# Mutating a minibinder against a UPF0235 protein

The surface this binder covers is a stretch of β-strands and neighbouring loops, where aromatic and aliphatic side chains lie among charged and polar ones. It belongs to the UPF0235 protein UT36_C4G0022 group's member described below.

The target is UPF0235 protein UT36_C0004G0022, from unclassified Candidatus Peregrinibacteria, and the binder is a helical miniprotein of 78 residues.

Target sequence, possibly one domain of the protein: MDKTIPRYYRLKVIPKSSTTELVEIMSDGTLKIRVAAPPEKGKANAELIKFLSNHFGVLKTAITIVSGKSEPLKLIRITK

Starting binder: DNEPPLSDREFRRLLFVFIQRMNREEPIDVGELRRAMRRLRAHAERSGYVQFREEFRAFRDSVRHYLERMAALAAAAQ

The predicted pose of the binder on its target:
């Protein structure tokens, strides 16, 4: 089968950090991620998608922020 | 079922809890999942905030994919 089944993840994003990294996987499964970019003008979201692309080994186009584009708590869909 | 309506915060929490259980491939009682679906849909339909309808659609798609995954896992265990 050529395509994977999409999965959904909850993220807690901390912008304006010195590095972009996964800080922890919280007990409820939320991925806590600090992002080395300011939140305005979509800069933090762009850096986040770059990080997730590398972390999950998928193209950036496989990652969709389905909720919380302007909020630290985000719901994303990843197609592998 | 005569359950009280969800608040916005309760909608996000309930949706998130089930998403994480499904990602972990935990067994979920079909009745429990159906009740969650019903409550989330009712909130999304009554809300004027379009993102709740988008989140409910994502939740519905997640349930469909979860059931497909669990069926495949059960078949593989044969």
């Amino acid at each position: 089968m050529d395509k994977t089944i999409p999965r959904y993840y909850r993220l807690k994003v901390i912008p304006k950090s010195s590095t972009t990294e996964l800080v922890e996987i919280m007990s409820d499964g939320t991925l806590k991620i600090r992002v080395a970019a300011p939140p305005e003008k979509g800069k933090a979201n762009a850096e986040l998608i770059k990080f997730l692309s590398n972390h999950f080994g998928v193209l950036k186009t496989a990652i969709t922020i389905v909720s919380g584009k302007s909020e630290p708590l985000k719901l994303i869909r990843i197609t592998k | 079922d005569n359950e009280p309506p969800l608040s916005d915060r309760e909608f996000r929490r309930l949706l998130f809890v089930f998403i994480q259980r499904m990602n972990r491939e935990e067994p979920i009682d079909v009745g429990e999942l159906r009740r969650a679906m019903r409550r989330l849909r009712a909130h999304a339909e009554r809300s004027g905030y379009v993102q709740f309808r988008e989140e409910f659609r994502a939740f519905r798609d997640s349930v469909r994919h979860y059931l497909e995954r669990m069926a495949a896992l059960a078949a593989a265990a044969q």

The target's strands contribute Arg7, Tyr8, Tyr9, Arg10, Gly29, Thr30, Val66, Ser67, Leu73 and Leu75 to the site, and its loops add Asp2, Ile5, Pro6, Asp28, Gly68 and Glu71. Every structure and every effect on binding here is a computational prediction, not a measurement. Each variant is made from the current lead and compared with it, beginning with the starting binder.

1. Glu54→Leu removes a charge from the binder's helix 3. The starting design has no reliable placement on the target, so its contacts are unknown. If tested, this variant should come out about level with the current lead. Leu54 only grazes the target's Val66, apparently too little to matter, and is not kept.

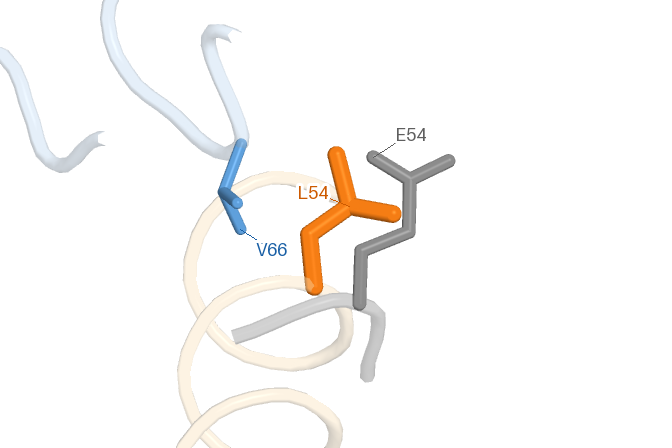
Glu54→Leu beside the target's Val66, with the old side chain in gray, the new one in orange and target residues in blue. The close-ups each come from a single predicted structure, whose polar contacts are dashed; the text counts only contacts that most of the models share.

2. Glu55→Thr changes the next residue of helix 3, whose partners are also unknown. The prediction: worse. The binder's placement remains uncertain, so contacts cannot explain the result. Glu55 stays.

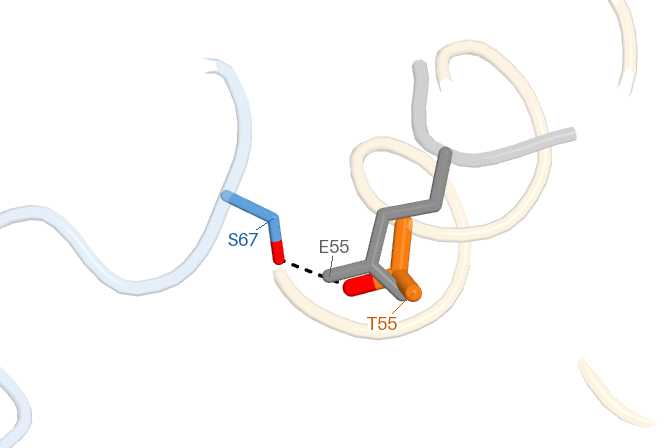
Glu55→Thr, shown with the target's Ser67.

3. Arg12→Tyr puts an aromatic ring in helix 1, replacing an arginine with no assignable contacts. When it is modelled, the complex is destabilized. No dependable binding geometry emerges to suggest why, and the mutation is dropped.

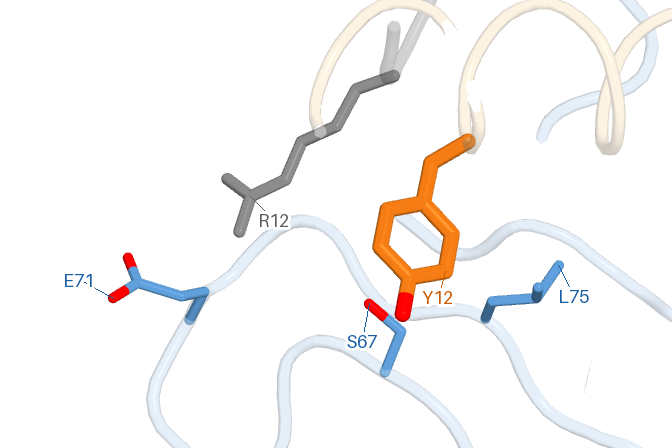
Arg12→Tyr, shown with the target's Ser67, Glu71 and Leu75.

4. His65→Leu exchanges a polar ring in helix 3, its contacts undefined, for an aliphatic side chain. In a test, it should roughly match the current lead. The model still cannot settle where the binder sits, and His65 remains.

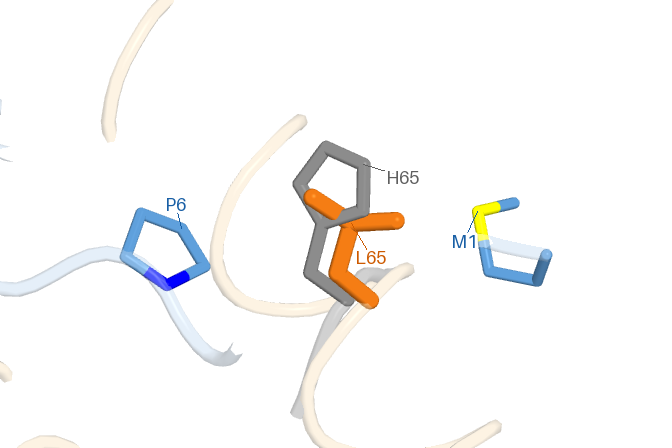
His65→Leu near the target's Met1 and Pro6, with the old binder laid onto the new pose.

5. Arg24→Gln neutralizes a helix 1 residue with no established partner. The computed verdict: no real difference. The docking stays unresolved, and the starting design is still the lead.

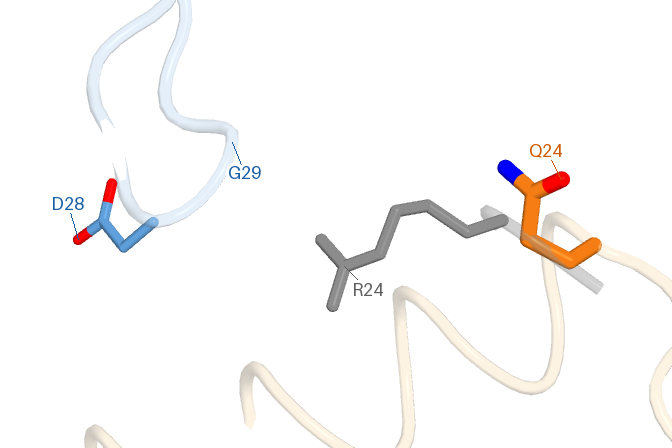
Arg24→Gln, shown with the target's Asp28 and Gly29.

6. His65→Phe gives helix 3 a nonpolar ring in place of the histidine, whose contacts are unknown. In the model, the complex is stabilized, and this variant becomes the current lead. The binder now has a defined position, with Phe65 resting on the target's Pro6. Aromatic faces pack well against proline rings, which may explain why phenylalanine helps where leucine does not.

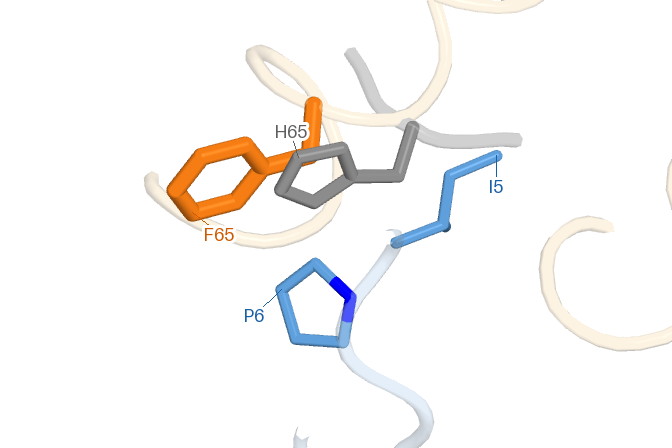
His65→Phe, shown with the target's Ile5 and Pro6.

7. Glu54→Arg reverses a charge in helix 3. The glutamate lies against the target's Ser67 and hydrogen bonds to it and to the Gly68 backbone. If tested, the variant should fall behind the current lead. Arg54 merely brushes the target's Val66, while contacts elsewhere are both gained and lost. Giving up the glutamate's hydrogen bonds is a plausible cost in this pose, and Glu54 is retained.

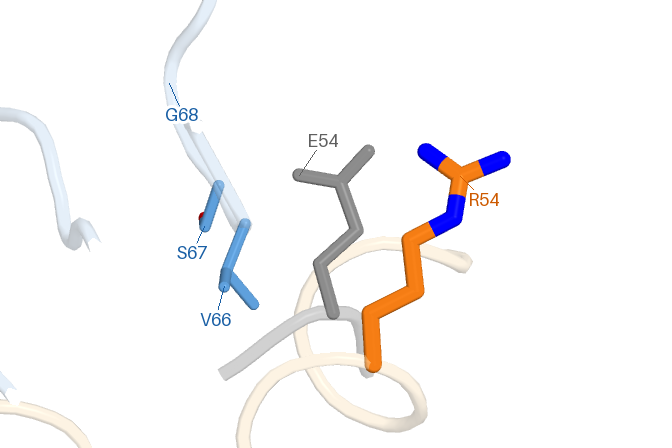
Glu54→Arg, shown with the target's Val66, Ser67 and Gly68.

8. Leu15→Glu places an acid in helix 1, where the leucine lightly touches the target's Arg10 and Leu75. The predicted result: worse. Glu15 forms a salt bridge with Arg10, but the binder's Arg12 now sits near that same positive charge, and binder contacts with the target's Tyr9 and Asp28 disappear. The new ion pair probably fails to repay these disturbances, so Leu15 stays.

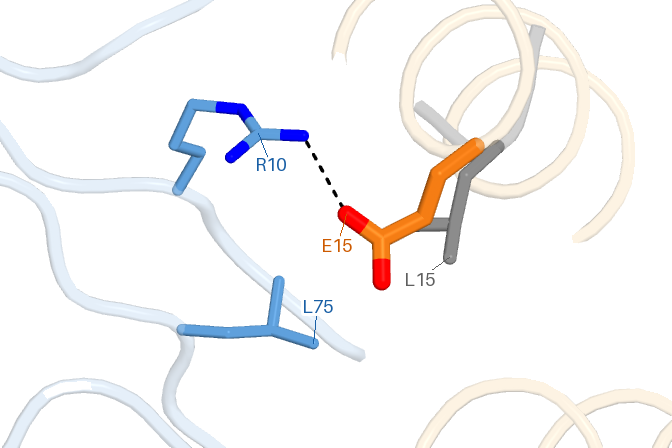
Leu15→Glu, shown with the target's Arg10 and Leu75.

9. Ala58→Tyr enlarges a helix 3 residue that nestles against the target's Tyr8 and Val66. When modelled, the complex is strongly destabilized, and the binder loses its defined placement. The helix likely approaches the target too closely here to admit a large ring. Ala58 is kept.

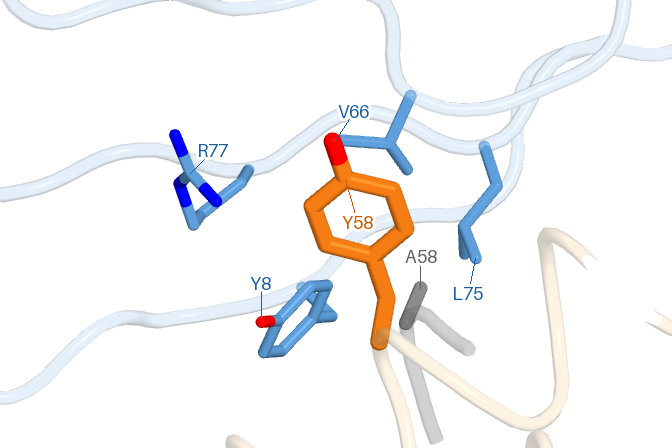
Ala58→Tyr, shown with the target's Tyr8, Val66, Leu75 and Arg77.

10. Asn23→His alters a helix 1 residue that packs against the target's Arg7, makes a backbone hydrogen bond with it, and also bonds to the Tyr8 backbone. This variant is expected to finish about even with the current lead. His23 still packs and hydrogen bonds with Arg7, though the Tyr8 bond goes and other contacts rearrange. Histidine seems an adequate polar substitute, but is not adopted.

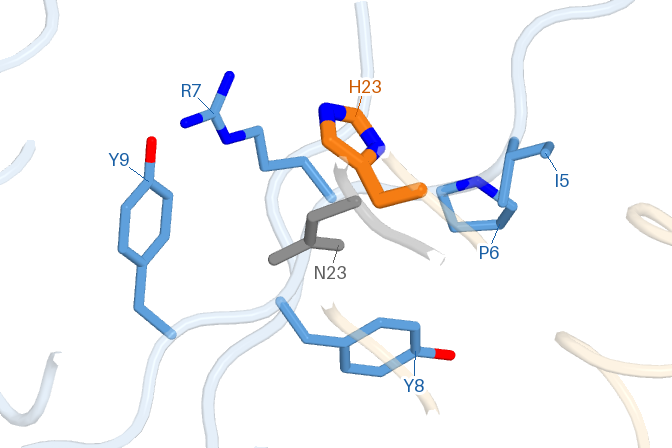
Asn23→His, shown with the target's Ile5, Pro6, Arg7, Tyr8 and Tyr9.

11. Phe65→Tyr adds a hydroxyl to the helix 3 ring that covers the target's Pro6. The prediction: essentially unchanged. Tyr65 covers the proline too, supporting the idea that the aromatic face is what counts. The lead keeps Phe65.

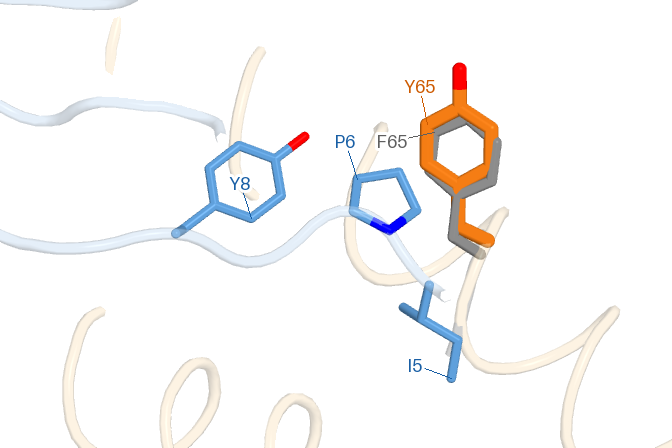
Phe65→Tyr, shown with the target's Ile5, Pro6 and Tyr8.

12. Phe16→Trp enlarges a helix 1 ring that contacts the target's Tyr9, Arg10, Asp28 and Gly29. The modelled complex becomes more stable, and Trp16 joins Phe65 in the current lead. The indole keeps those partners, reaches the target's Thr30 and hydrogen bonds to the Asp28 backbone. Its broader surface and its NH donor, which phenylalanine lacks, probably both contribute.

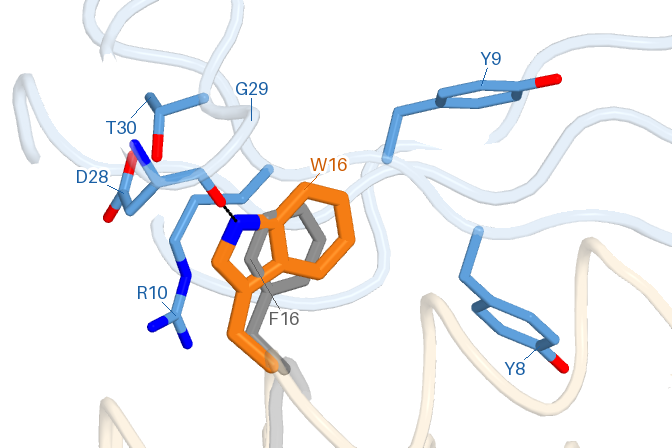
Phe16→Trp, shown with the target's Tyr8, Tyr9, Arg10, Asp28, Gly29 and Thr30.

13. Asn23→Phe puts a nonpolar ring where helix 1 hydrogen bonds with the target's Arg7 and Tyr8. If tested, it should trail the current lead by a wide margin. No reliable docking remains. Since histidine is tolerated, the likely trouble is a somewhat larger ring that cannot hydrogen bond to the strand. Asn23 stays.

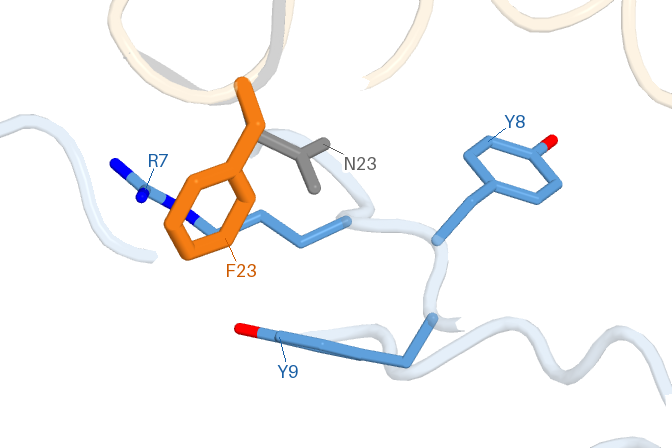
Asn23→Phe near the target's Arg7, Tyr8 and Tyr9, with the variant laid onto the earlier design's pose.

14. Asp61→Glu lengthens a helix 3 acid that just reaches the target's Tyr8. The computed call: about the same. Glu61 gains a hydrogen bond to Tyr8 and a salt bridge with the target's Arg77, while the binder's Glu54 loses its bonds to the target's Ser67 and Gly68. These changes may cancel, and the mutation is not carried forward.

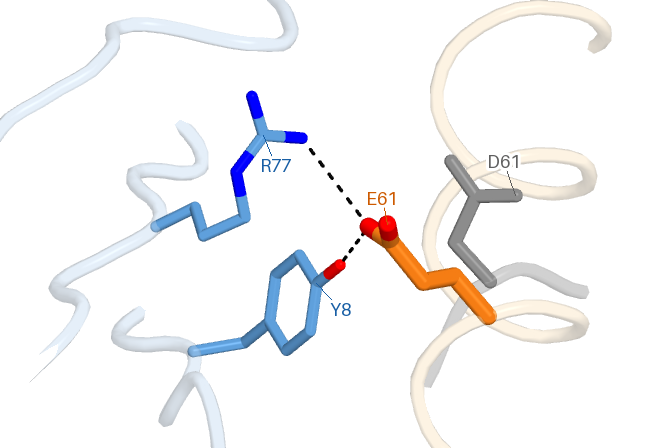
Asp61→Glu, shown with the target's Tyr8 and Arg77.

15. Glu55→Leu replaces the helix 3 acid that pairs with the target's Arg10. When it is modelled, the complex is largely unaffected. Leu55 leans on the target's Ser67 and Leu75, but the salt bridge is gone, as are binder hydrogen bonds to the target backbone at Gly68 and Leu73. Packing appears to substitute for polar contacts without net gain. Glu55 remains.

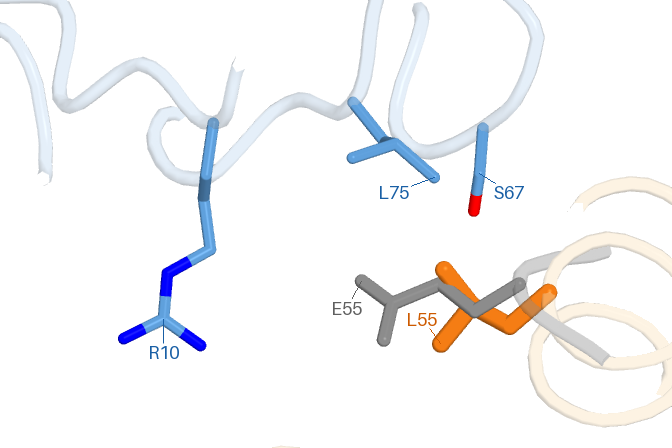
Glu55→Leu, shown with the target's Arg10, Ser67 and Leu75.

16. Arg12→Leu changes a helix 1 residue that touches the target's Leu73 and makes a backbone hydrogen bond with its Arg10. In a test, this variant should come out ahead, and it becomes the current lead. Leu12 keeps the backbone bond and gives up Leu73. Elsewhere, the binder's Glu55 gains packing on the target's Leu75, and its Glu54 loses a bond to the target's Ser67. Removing positive charge near Arg10 may help. That is not the whole story, since tyrosine was unfavorable here in the starting design; shape or background may also matter.

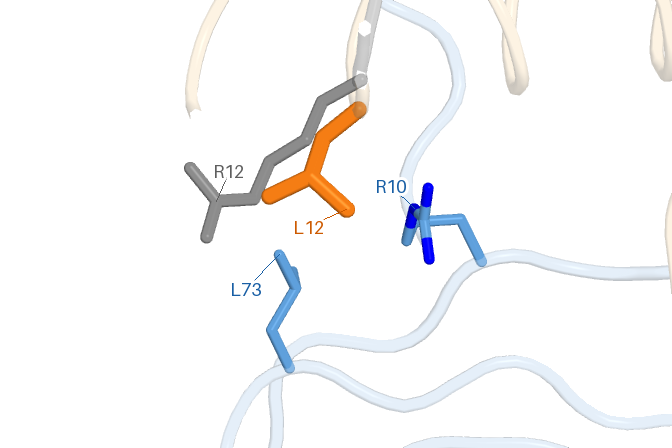
Arg12→Leu, shown with the target's Arg10 and Leu73.

17. Leu15→Asn brings a neutral amide to the helix 1 position that skims the target's Arg10 and Leu75. The prediction: far worse, so Leu15 stays. Asn15 scarcely meets Arg10, and the binder's Tyr49 and Gln51 lose hydrogen bonds to the target's Glu71 and Ser67. Leucine's slight contacts do not explain so large an effect. With glutamate also disfavored, leucine may be supporting the helix or its hydrophobic packing.

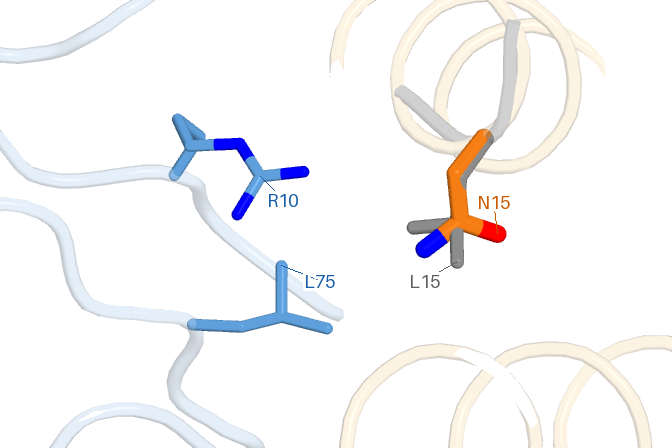
Leu15→Asn, shown with the target's Arg10 and Leu75.

18. Glu25→Tyr changes the binder's loop after helix 1, where the glutamate forms a salt bridge with the target's Arg7. Once modelled, the complex is less stable. Tyr25 settles against the target's Ile5, while the binder's Arg69 loses its own contact there. The variant seems to spend a salt bridge on packing that was already supplied, and it is set aside.

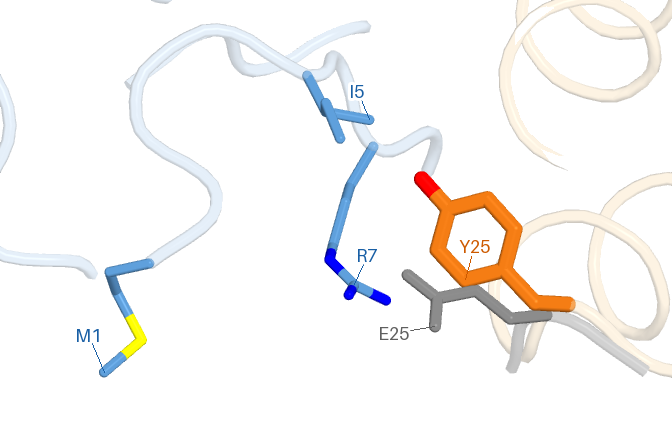
Glu25→Tyr, shown with the target's Met1, Ile5 and Arg7.

19. Ile19→Thr puts a smaller, polar side chain in helix 1, where isoleucine packs against the target's Tyr8 and Leu75. If tested, it should land far behind the current lead. The binder can no longer be placed with confidence. Threonine keeps the β-branch, so the loss of nonpolar bulk is the probable cause. Ile19 is retained.

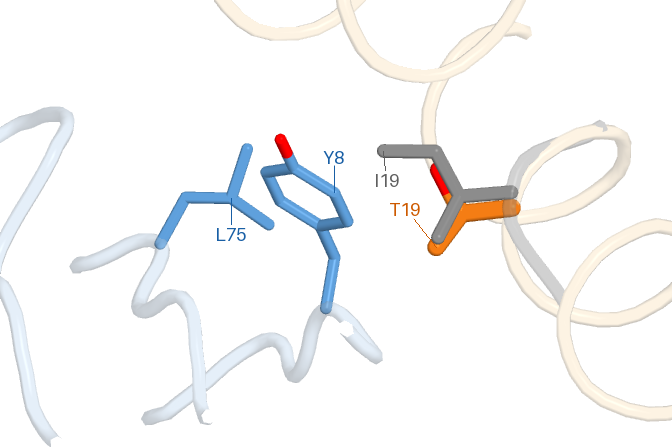
Ile19→Thr near the target's Tyr8 and Leu75, with the variant laid onto the earlier design's pose.

The best design overall carries His65→Phe, Phe16→Trp and Arg12→Leu. It is predicted to bind far better than the starting design, with a confidently modelled interface.

Final binder: DNEPPLSDREFLRLLWVFIQRMNREEPIDVGELRRAMRRLRAHAERSGYVQFREEFRAFRDSVRFYLERMAALAAAAQ

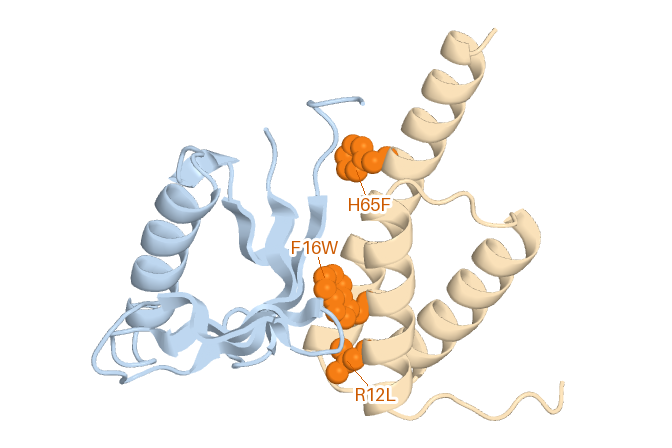
The whole final complex, with the target in pale blue, the binder in pale orange and the side chains that differ from the start as orange spheres.

Against this target, the predictions favor two helices with an aromatic anchor on each. On helix 1, tryptophan at position 16 spreads over the target's Tyr9, Arg10 and Asp28 to Thr30, and bonds to its backbone. On helix 3, phenylalanine or tyrosine at 65 covers the target's Pro6. The binder also fares best with hydrophobic Ile19 against the target's Tyr8 and Leu75, small Ala58 against its Val66, and leucines at binder positions 12 and 15.

Around these, the predictions favor a hydrogen bonding side chain at binder position 23, an acid at 25 facing the target's Arg7, and glutamate over arginine at 54. Binder positions 55 and 61 allow some exchange of contacts, although threonine at 55 was disfavored in the starting design. The changes to avoid are bulk at 58, a nonpolar ring at 23, and polar residues at 15 or 19. A new salt bridge or packing contact is expected to help only if it outweighs what the rest of the interface gives up.